The surface this minibinder covers on its target, an AbrB family transcriptional regulator from Thermoprotei, consists of the edge of a beta sheet, a neighbouring helix and the loops around them.

Target sequence: MKIREIVKVDSKGRITIPLVIREALDIREGMNVLLIADTSKKEVIVSPISQEAQLLEIEFEMEDRPGALAEVVSELARQGVDMIITRCTALKRGETAECLVVADVSKSTITTEKELEKLLNRLEPIRMVKVRSFQKSL

Starting binder, 80 residues: MSELLERGKKIPGVEVEIEEEEREDEDGEPYAVITLLIRHKGTIYRNYVYLEGPYAFDELKRMKPILEKWLEELIERLEQ

Modelled complex:
């Protein structure tokens, strides 16, 4: 069943998720939501995430070759890092790819930005990595 | 993947969705997307992969066993 609501963006760029939608999706005060924007379609998906999630943003450059991404993702999975979003784009075709991973580390022994950067920098396809915590919006 | 999806659908209160797309964009660049979404008791488990570039289709093939393992582990947890 599809729910349709029209809401107004205010002067600070905010919208209120209507109550009927929050009830249908079980979105409650204090919960975090992930916003996934598709700029080509001019759409945004609002996805609730668990309160136990510990999200890190992993940005890296790697070799643009078959199998490079699978090596990186397999190591993350081996460490118990749960990948929610994986986005890779060839930056320089056949040479360098740029990737972004939104990861939940709540079930991993590796939970800090520095530890994760250290792990990933040891992988052969990795050329550069930066890991950040998500900043909460008011 | 089909067997895991059917196994997941047999779990009471579980909804399973999968979307997969392999295309070329407006400039002829290959891109591939796969989204796995599992709903159980108001909790959403999502795995979204977007790949763009000359190896996008090949990399998606390589990602599928990894996604299958993720799905299998999730299903095992939900069956308990």
């Amino acid at each position: 069943m599809k729910i349709r609501e029209i809401v107004k963006v205010d002067s600070k760029g905010r919208i209120t998720i209507p109550l009927v939608i929050r009830e249908a999706l079980d979105i409650r005060e204090g919960m975090n939501v992930l916003l996934i924007a598709d700029t080509s379609k001019k759409e945004v998906i609002v996805s609730p995430i668990s309160q136990e999630a510990q999200l890190l943003e992993i940005e890296f450059e790697m070799e643009d070759r078959p199998g490079a991404l699978a090596e990186v993702v397999s190591e993350l999975a081996r460490q118990g890092v749960d990948m929610i979003i994986t986005r890779c784009t060839a930056l320089k075709r056949g040479e360098t790819a740029e990737c972004l991973v939104v990861a939940d580390v709540s079930k991993s022994t590796i939970t800090t930005e520095k530890e994760l950067e250290k792990l990933l920098n040891r992988l052969e396809p990795i050329r550069m990595v930066k890991v950040r915590s998500f900043q909460k919006s008011l | 993947m089909s067997e895991l999806l059917e196994r997941g659908k047999k779990i009471p209160g579980v909804e399973v969705e999968i979307e997969e797309e392999e295309r070329e964009d407006e400039d002829g660049e290959p891109y591939a997307v796969i989204t796995l979404l599992i709903r159980h008791k108001g909790t959403i488990y999502r795995n979204y992969v977007y790949l763009e570039g000359p190896y996008a289709f090949d990399e998606l093939k390589r990602m599928k066993p990894i996604l299958e393992k993720w799905l299998e582990e999730l299903i095992e947890r939900l069956e308990q």

Every structure and every change in binding described here is a computer's prediction, not a measurement.

The binder's third strand pairs with the target strand from I84 to C88, while its second helix lies against target P66, G67, L69, A70 and V73. Mutations are always in the binder, and the partners they touch are in the target. Each variant is made from and compared with the best design so far, called the reference.

Binder E29, in the second strand, forms a salt bridge with target R93, and loop residue P54 rests against the same arginine. What does E29D+P54Y do? Computed binding goes down. D29 keeps the salt bridge, but Y54 only grazes R93, so the loop may be giving up proline's rigidity for little return.

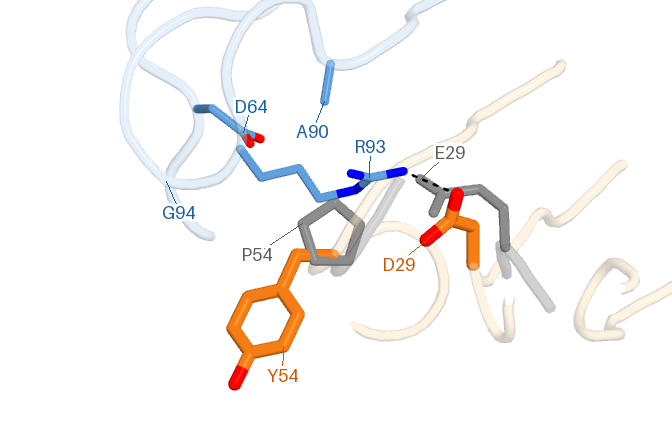
P54Y and E29D near target D64, A90 and R93, with old side chains gray, new ones orange and target residues blue. Dashes in these pictures mark polar contacts in a single prediction; a bond that most other predictions lack is treated as absent in the text.

In the third strand, Y50 pairs with the backbone of target T86 and C88 and leans on R87. P54 touches R93, while in the second helix M63 meets L69 and V73, and R77 sits near the like charge of K107. How does Y50W+P54W+M63L+R77S fare? Computed binding falls sharply. W50 reaches target D38, W54 hydrogen-bonds to D64, L63 adds A70 and S77 has no lasting partner. Binder E52, however, loses its backbone bond to A90, so the bulky rings may disturb the end of the strand pairing.

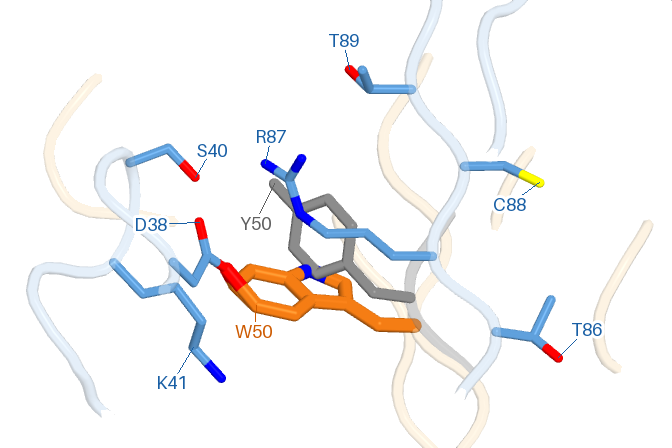
Y50W beside target D38, T86, R87 and C88.

What about Y48R+Y55W, where strand residue Y48 pairs with target I84 and T86 and covers I85, and loop residue Y55 lies against D64, R65 and P66? The result is a large drop in computed binding, and the binder can no longer be placed reliably. There are no new contacts to interpret, though a charge beside the nonpolar I85 is a plausible cost.

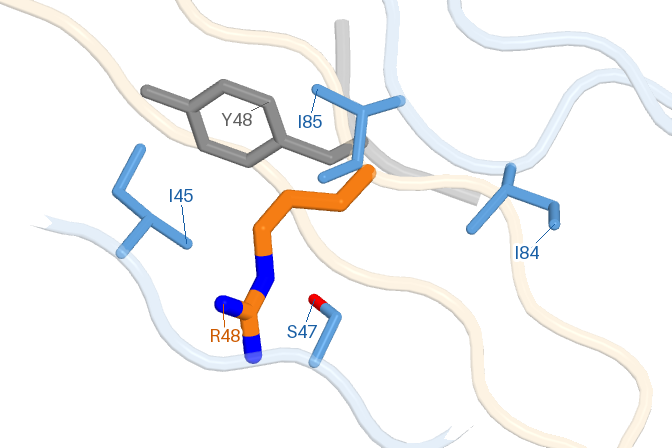
Y48R with target I45, S47, I84 and I85.

On the second helix, E59 touches target P66 and G67 and hydrogen-bonds to the G67 backbone, while I66 sits on A70 and V73. Which way does E59D+I66K move computed binding? Down, by a wide margin. The shorter D59 touches L69 but loses the G67 bond, and K66 contacts V73 and hydrogen-bonds to S74. That new bond probably cannot repay both the lost one and a charge on a largely nonpolar patch.

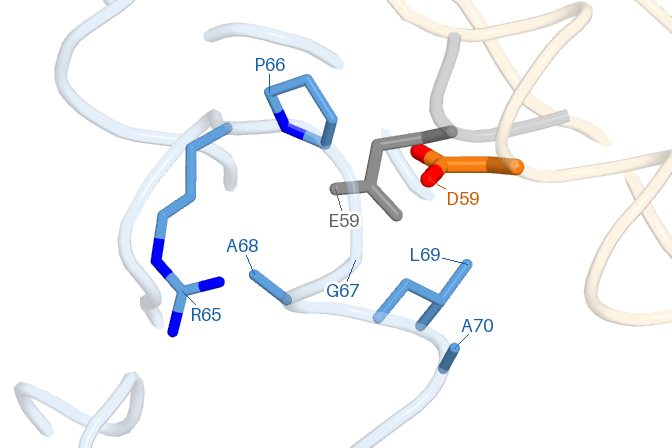
E59D beside target P66, G67 and L69.

P54Q+E59K+R62F+I66E changes the proline on target R93, the helix residues on P66 and G67, and the isoleucine on A70 and V73. What follows? Computed binding drops steeply, and no dependable arrangement of the complex emerges. Reversing the charge at 59 or adding one at 66 could be responsible, but there are no contacts to judge by.

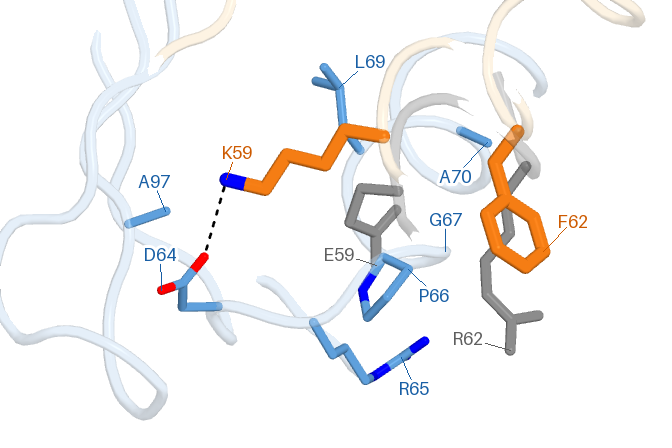
E59K and R62F near target D64, P66, G67 and L69.

Y50 and E52 pair with the target backbone from T86 to A90, with E59 on P66 and G67 and I66 on A70 and V73. What if all of them shrink, in Y50T+E52S+E59S+I66V? Computed binding stays about level, and the starting design remains the reference. T50 and S52 keep the pairing, S59 bonds to the backbone of target P66, and V66 still meets V73. Positions 50 and 52 seem to work mainly through their backbone.

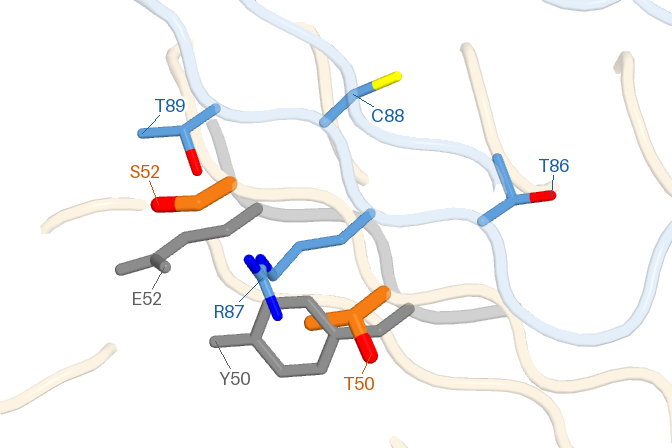
Y50T and E52S along target T86, R87, C88 and T89.

In the third strand, N47 hydrogen-bonds to the backbone of target M83, and L51 nestles against L69 and C88. What comes of N47K+L51V? Computed binding goes up, and this variant becomes the reference. K47 keeps the M83 bond and adds a salt bridge to target D82, whereas V51 hardly reaches its partners. The new charge pair is the likelier source of the gain, though the mutations are not tested separately.

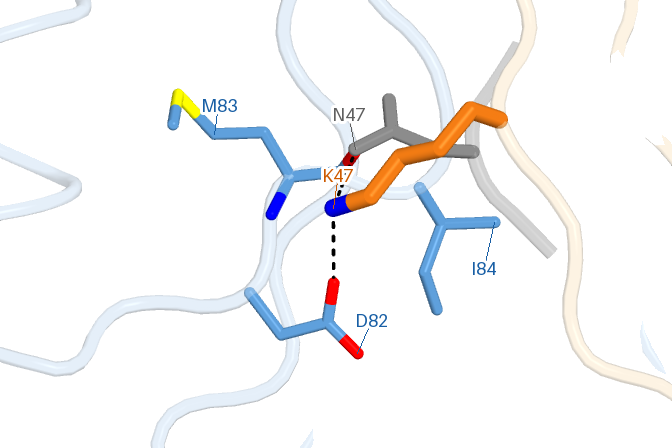
N47K beside target D82, M83 and I84.

At this point E29 pairs with target R93, strand residue R46 rests on I84, V51 skims L69 and C88, and F57 in the second helix has no steady partner. How does E29Y+R46Y+V51L+F57Y compare? It raises computed binding and is carried forward as the reference. Y46 settles on target L34 and I36, the restored L51 regains its packing, Y29 hydrogen-bonds to R93, and Y57 still has no partner. An aromatic ring plausibly suits those nonpolar sheet residues better than arginine does, but the credit may be shared.

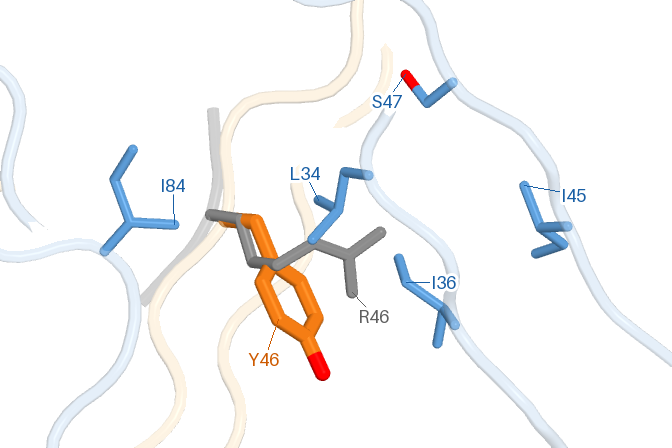
R46Y among target L34, I36, I45 and I84.

R39, in the second strand, brushes target I45. Y50 leans on R87, L51 on L69 and C88, and E59 bonds to the backbone of G67 and A68. What is the effect of R39H+Y50H+L51Y+E59D? Computed binding declines. H39 loses touch, H50 keeps the pairing, Y51 extends to target M62 and D64, and D59 holds G67 but not A68. Aspartate may be too short here, or tyrosine too large for the leucine's space.

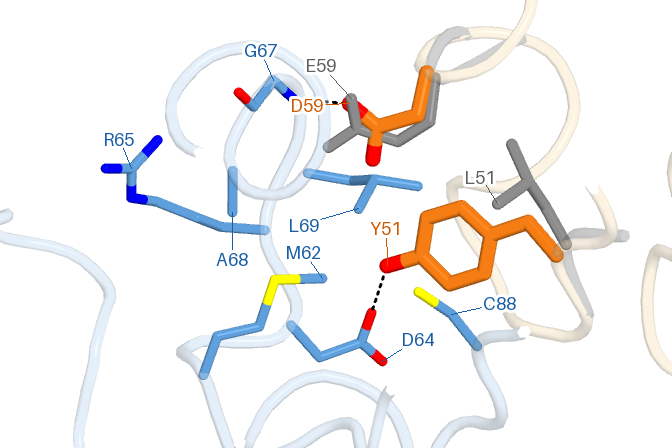
E59D and L51Y with target M62, D64, G67, L69 and C88.

What happens with K47S+Y55R, which replaces the lysine on target D82 and M83 and the tyrosine on D64, R65 and P66? There is little change in computed binding, and the reference stands. S47 gives up the D82 salt bridge, while R55 forms one with D64 and pairs with the backbone of L91. The loss and the gain may cancel.

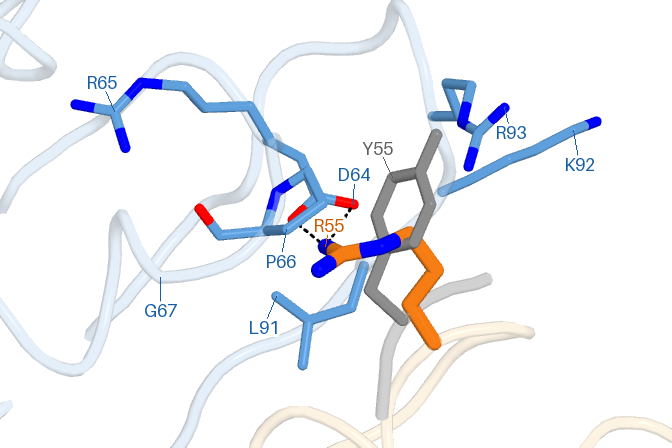
Y55R near target D64, P66, L91 and R93.

L5, in the first helix, has no lasting target contact, and I66 now lies on target V73 and S74. Where does L5E+I66V lead? Computed binding rises, making this the new reference. E5 has no partner either and V66 keeps the same ones, while binder Y55 gains target L91 and M63 gains A70. Valine might let the helix settle differently, but it was also in an earlier neutral variant, and the contacts do not clearly explain the gain.

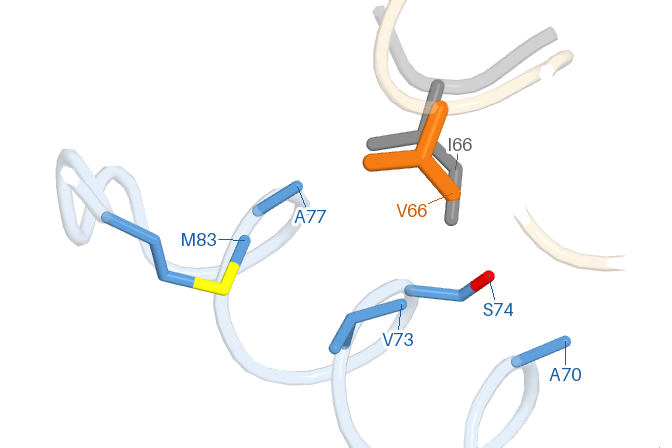
I66V facing target A70, V73, S74 and A77.

Y46 covers target L34 and I36, and E52 now pairs with the backbone of C88, A90 and L91. In the second helix, K61 has no steady partner and V66 meets V73 and S74. What does Y46R+E52P+K61R+V66I bring? Computed binding goes far down, and the binder shifts. R46 leaves the nonpolar patch for target S47 and I84, and P52 loses the backbone pairing, while contacts at 61 and 66 are unchanged. Proline has no amide hydrogen to donate, which probably compounds the loss of the ring at 46.

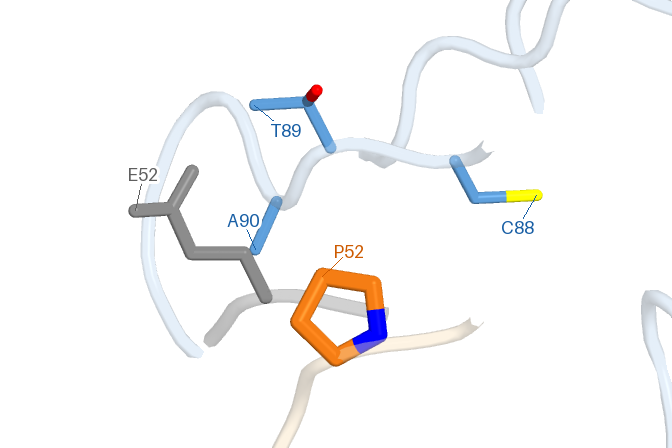
E52P beside target C88, T89 and A90.

K47 engages target D82 and M83, and Y48 lies across I85 and R87 while pairing with I84 and T86. How does the interface take K47R+Y48I? Computed binding goes down, although the salt bridge and pairing survive. I48 touches target I36 in place of R87, and binder Y46 moves off I36 and onto I84. Isoleucine may be displacing its neighbour from a better position.

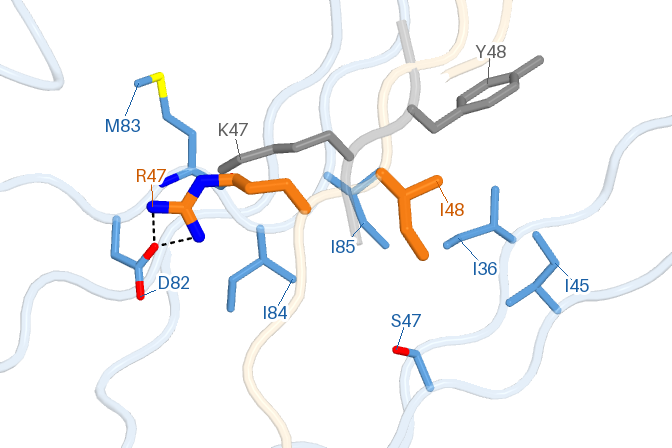
Y48I and K47R with target I36, D82, I84 and I85.

Y29 now only brushes target A90 and K92, Y46 covers L34 and I36, K47 holds D82, and Y55 lies along L91, K92 and R93. What of Y29E+Y46R+K47N+Y55F, which mostly restores starting residues? A large fall in computed binding follows, with the binder repositioned. E29 recovers its salt bridge to R93, but R46 and N47 make only glancing contact, and F55 turns to D64, R65 and P66. Both ends of the paired strand appear to loosen.

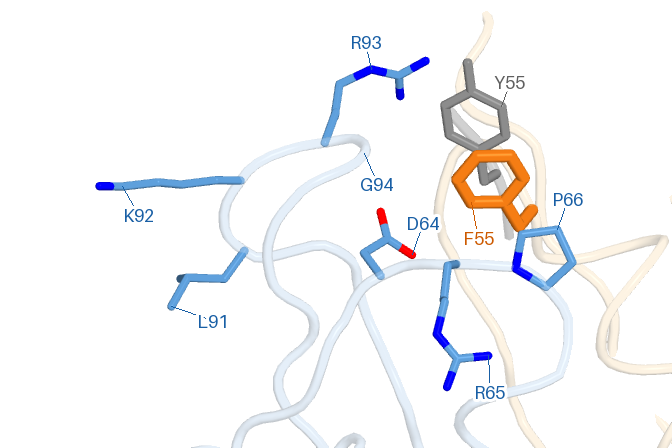
Y55F with target D64, R65, P66, L91 and R93.

Y46R+Y48L+Y55R+M63L replaces the tyrosines on target L34 and I36, on I85 and R87, and on the L91 loop, plus the methionine on L69, A70 and V73. How does computed binding respond? It drops heavily. R55 gains a salt bridge to target D64 and L63 keeps the methionine's partners, but R46 scarcely touches anything and L48 retains only its backbone bonds. Lost aromatic packing at 46 and 48 is the likeliest cause.

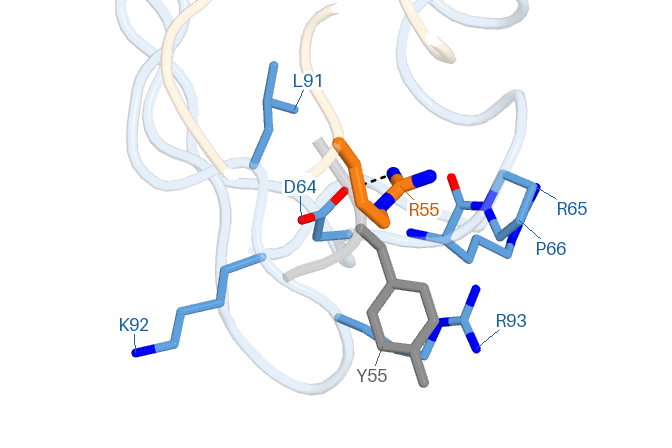
Y55R beside target D64, R65, L91 and R93.

Strand residue I44 grazes target I45 and S47, and E52 pairs with C88, A90 and L91. R62 rests on P66 near the like charge of R93, and M63 covers L69, A70 and V73. What results from I44D+E52R+R62I+M63V? Computed binding decreases. D44 hydrogen-bonds to S47, I62 adds G67 and A70, and V63 keeps the same partners, but binder positions 51, 52 and 55 each lose an interaction with target L91. The looser hold on that loop may outweigh the additions.

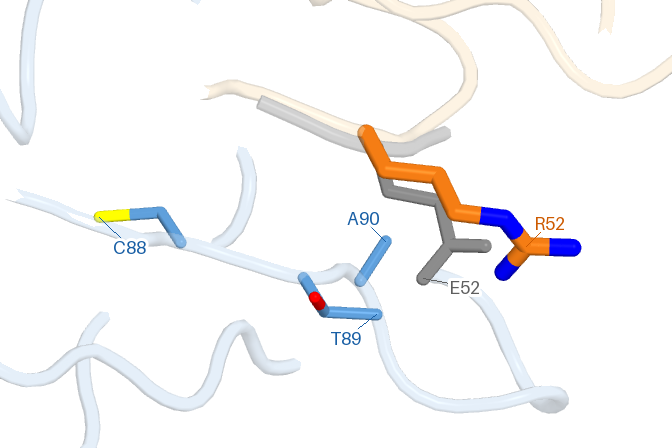
E52R next to target C88, T89 and A90.

The best design overall is the reference reached with L5E+I66V. It differs from the start by L5E+E29Y+R46Y+N47K+F57Y+I66V, its computed binding is far higher, and its interface is predicted with confidence.

Final sequence: MSELEERGKKIPGVEVEIEEEEREDEDGYPYAVITLLIRHKGTIYYKYVYLEGPYAYDELKRMKPVLEKWLEELIERLEQ

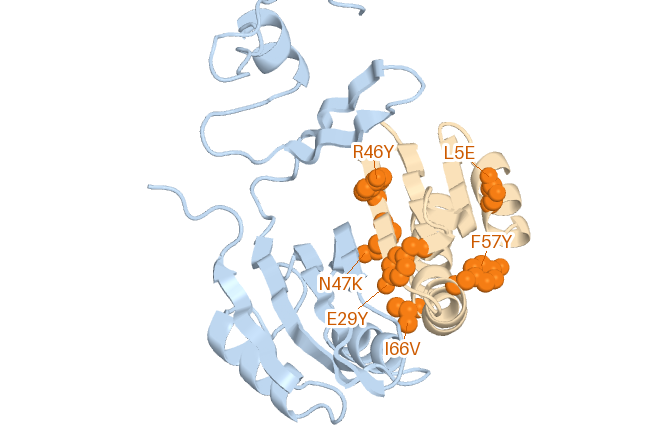
The final complex, with the target pale blue, the binder pale orange and side chains that differ from the start as orange spheres.

The predictions favor a binder strand whose backbone, at positions 48, 50 and 52, pairs with the target from I84 to L91. Small polar side chains are tolerated at 50 and 52, but their neighbours appear more selective: tyrosine at 46 to cover target L34 and I36, lysine at 47 to meet D82, tyrosine at 48 over I85 and R87, and an aliphatic residue such as leucine at 51 against L69 and C88. Beyond the strand, the favored design has Y55 along the target's L91 loop, glutamate at 59 reaching the G67 backbone, and nonpolar methionine and valine at 63 and 66 on the target helix.

The predictions disfavor proline at 52, a return to arginine at 46, loss of the ring at 48, aromatic residues at 54, aspartate at 59 and a charge at 66. Each of these is seen only alongside other mutations, so they are warnings to weigh together. Overall, the predictions favor keeping the strand pairing and nonpolar packing intact over adding contacts at their expense.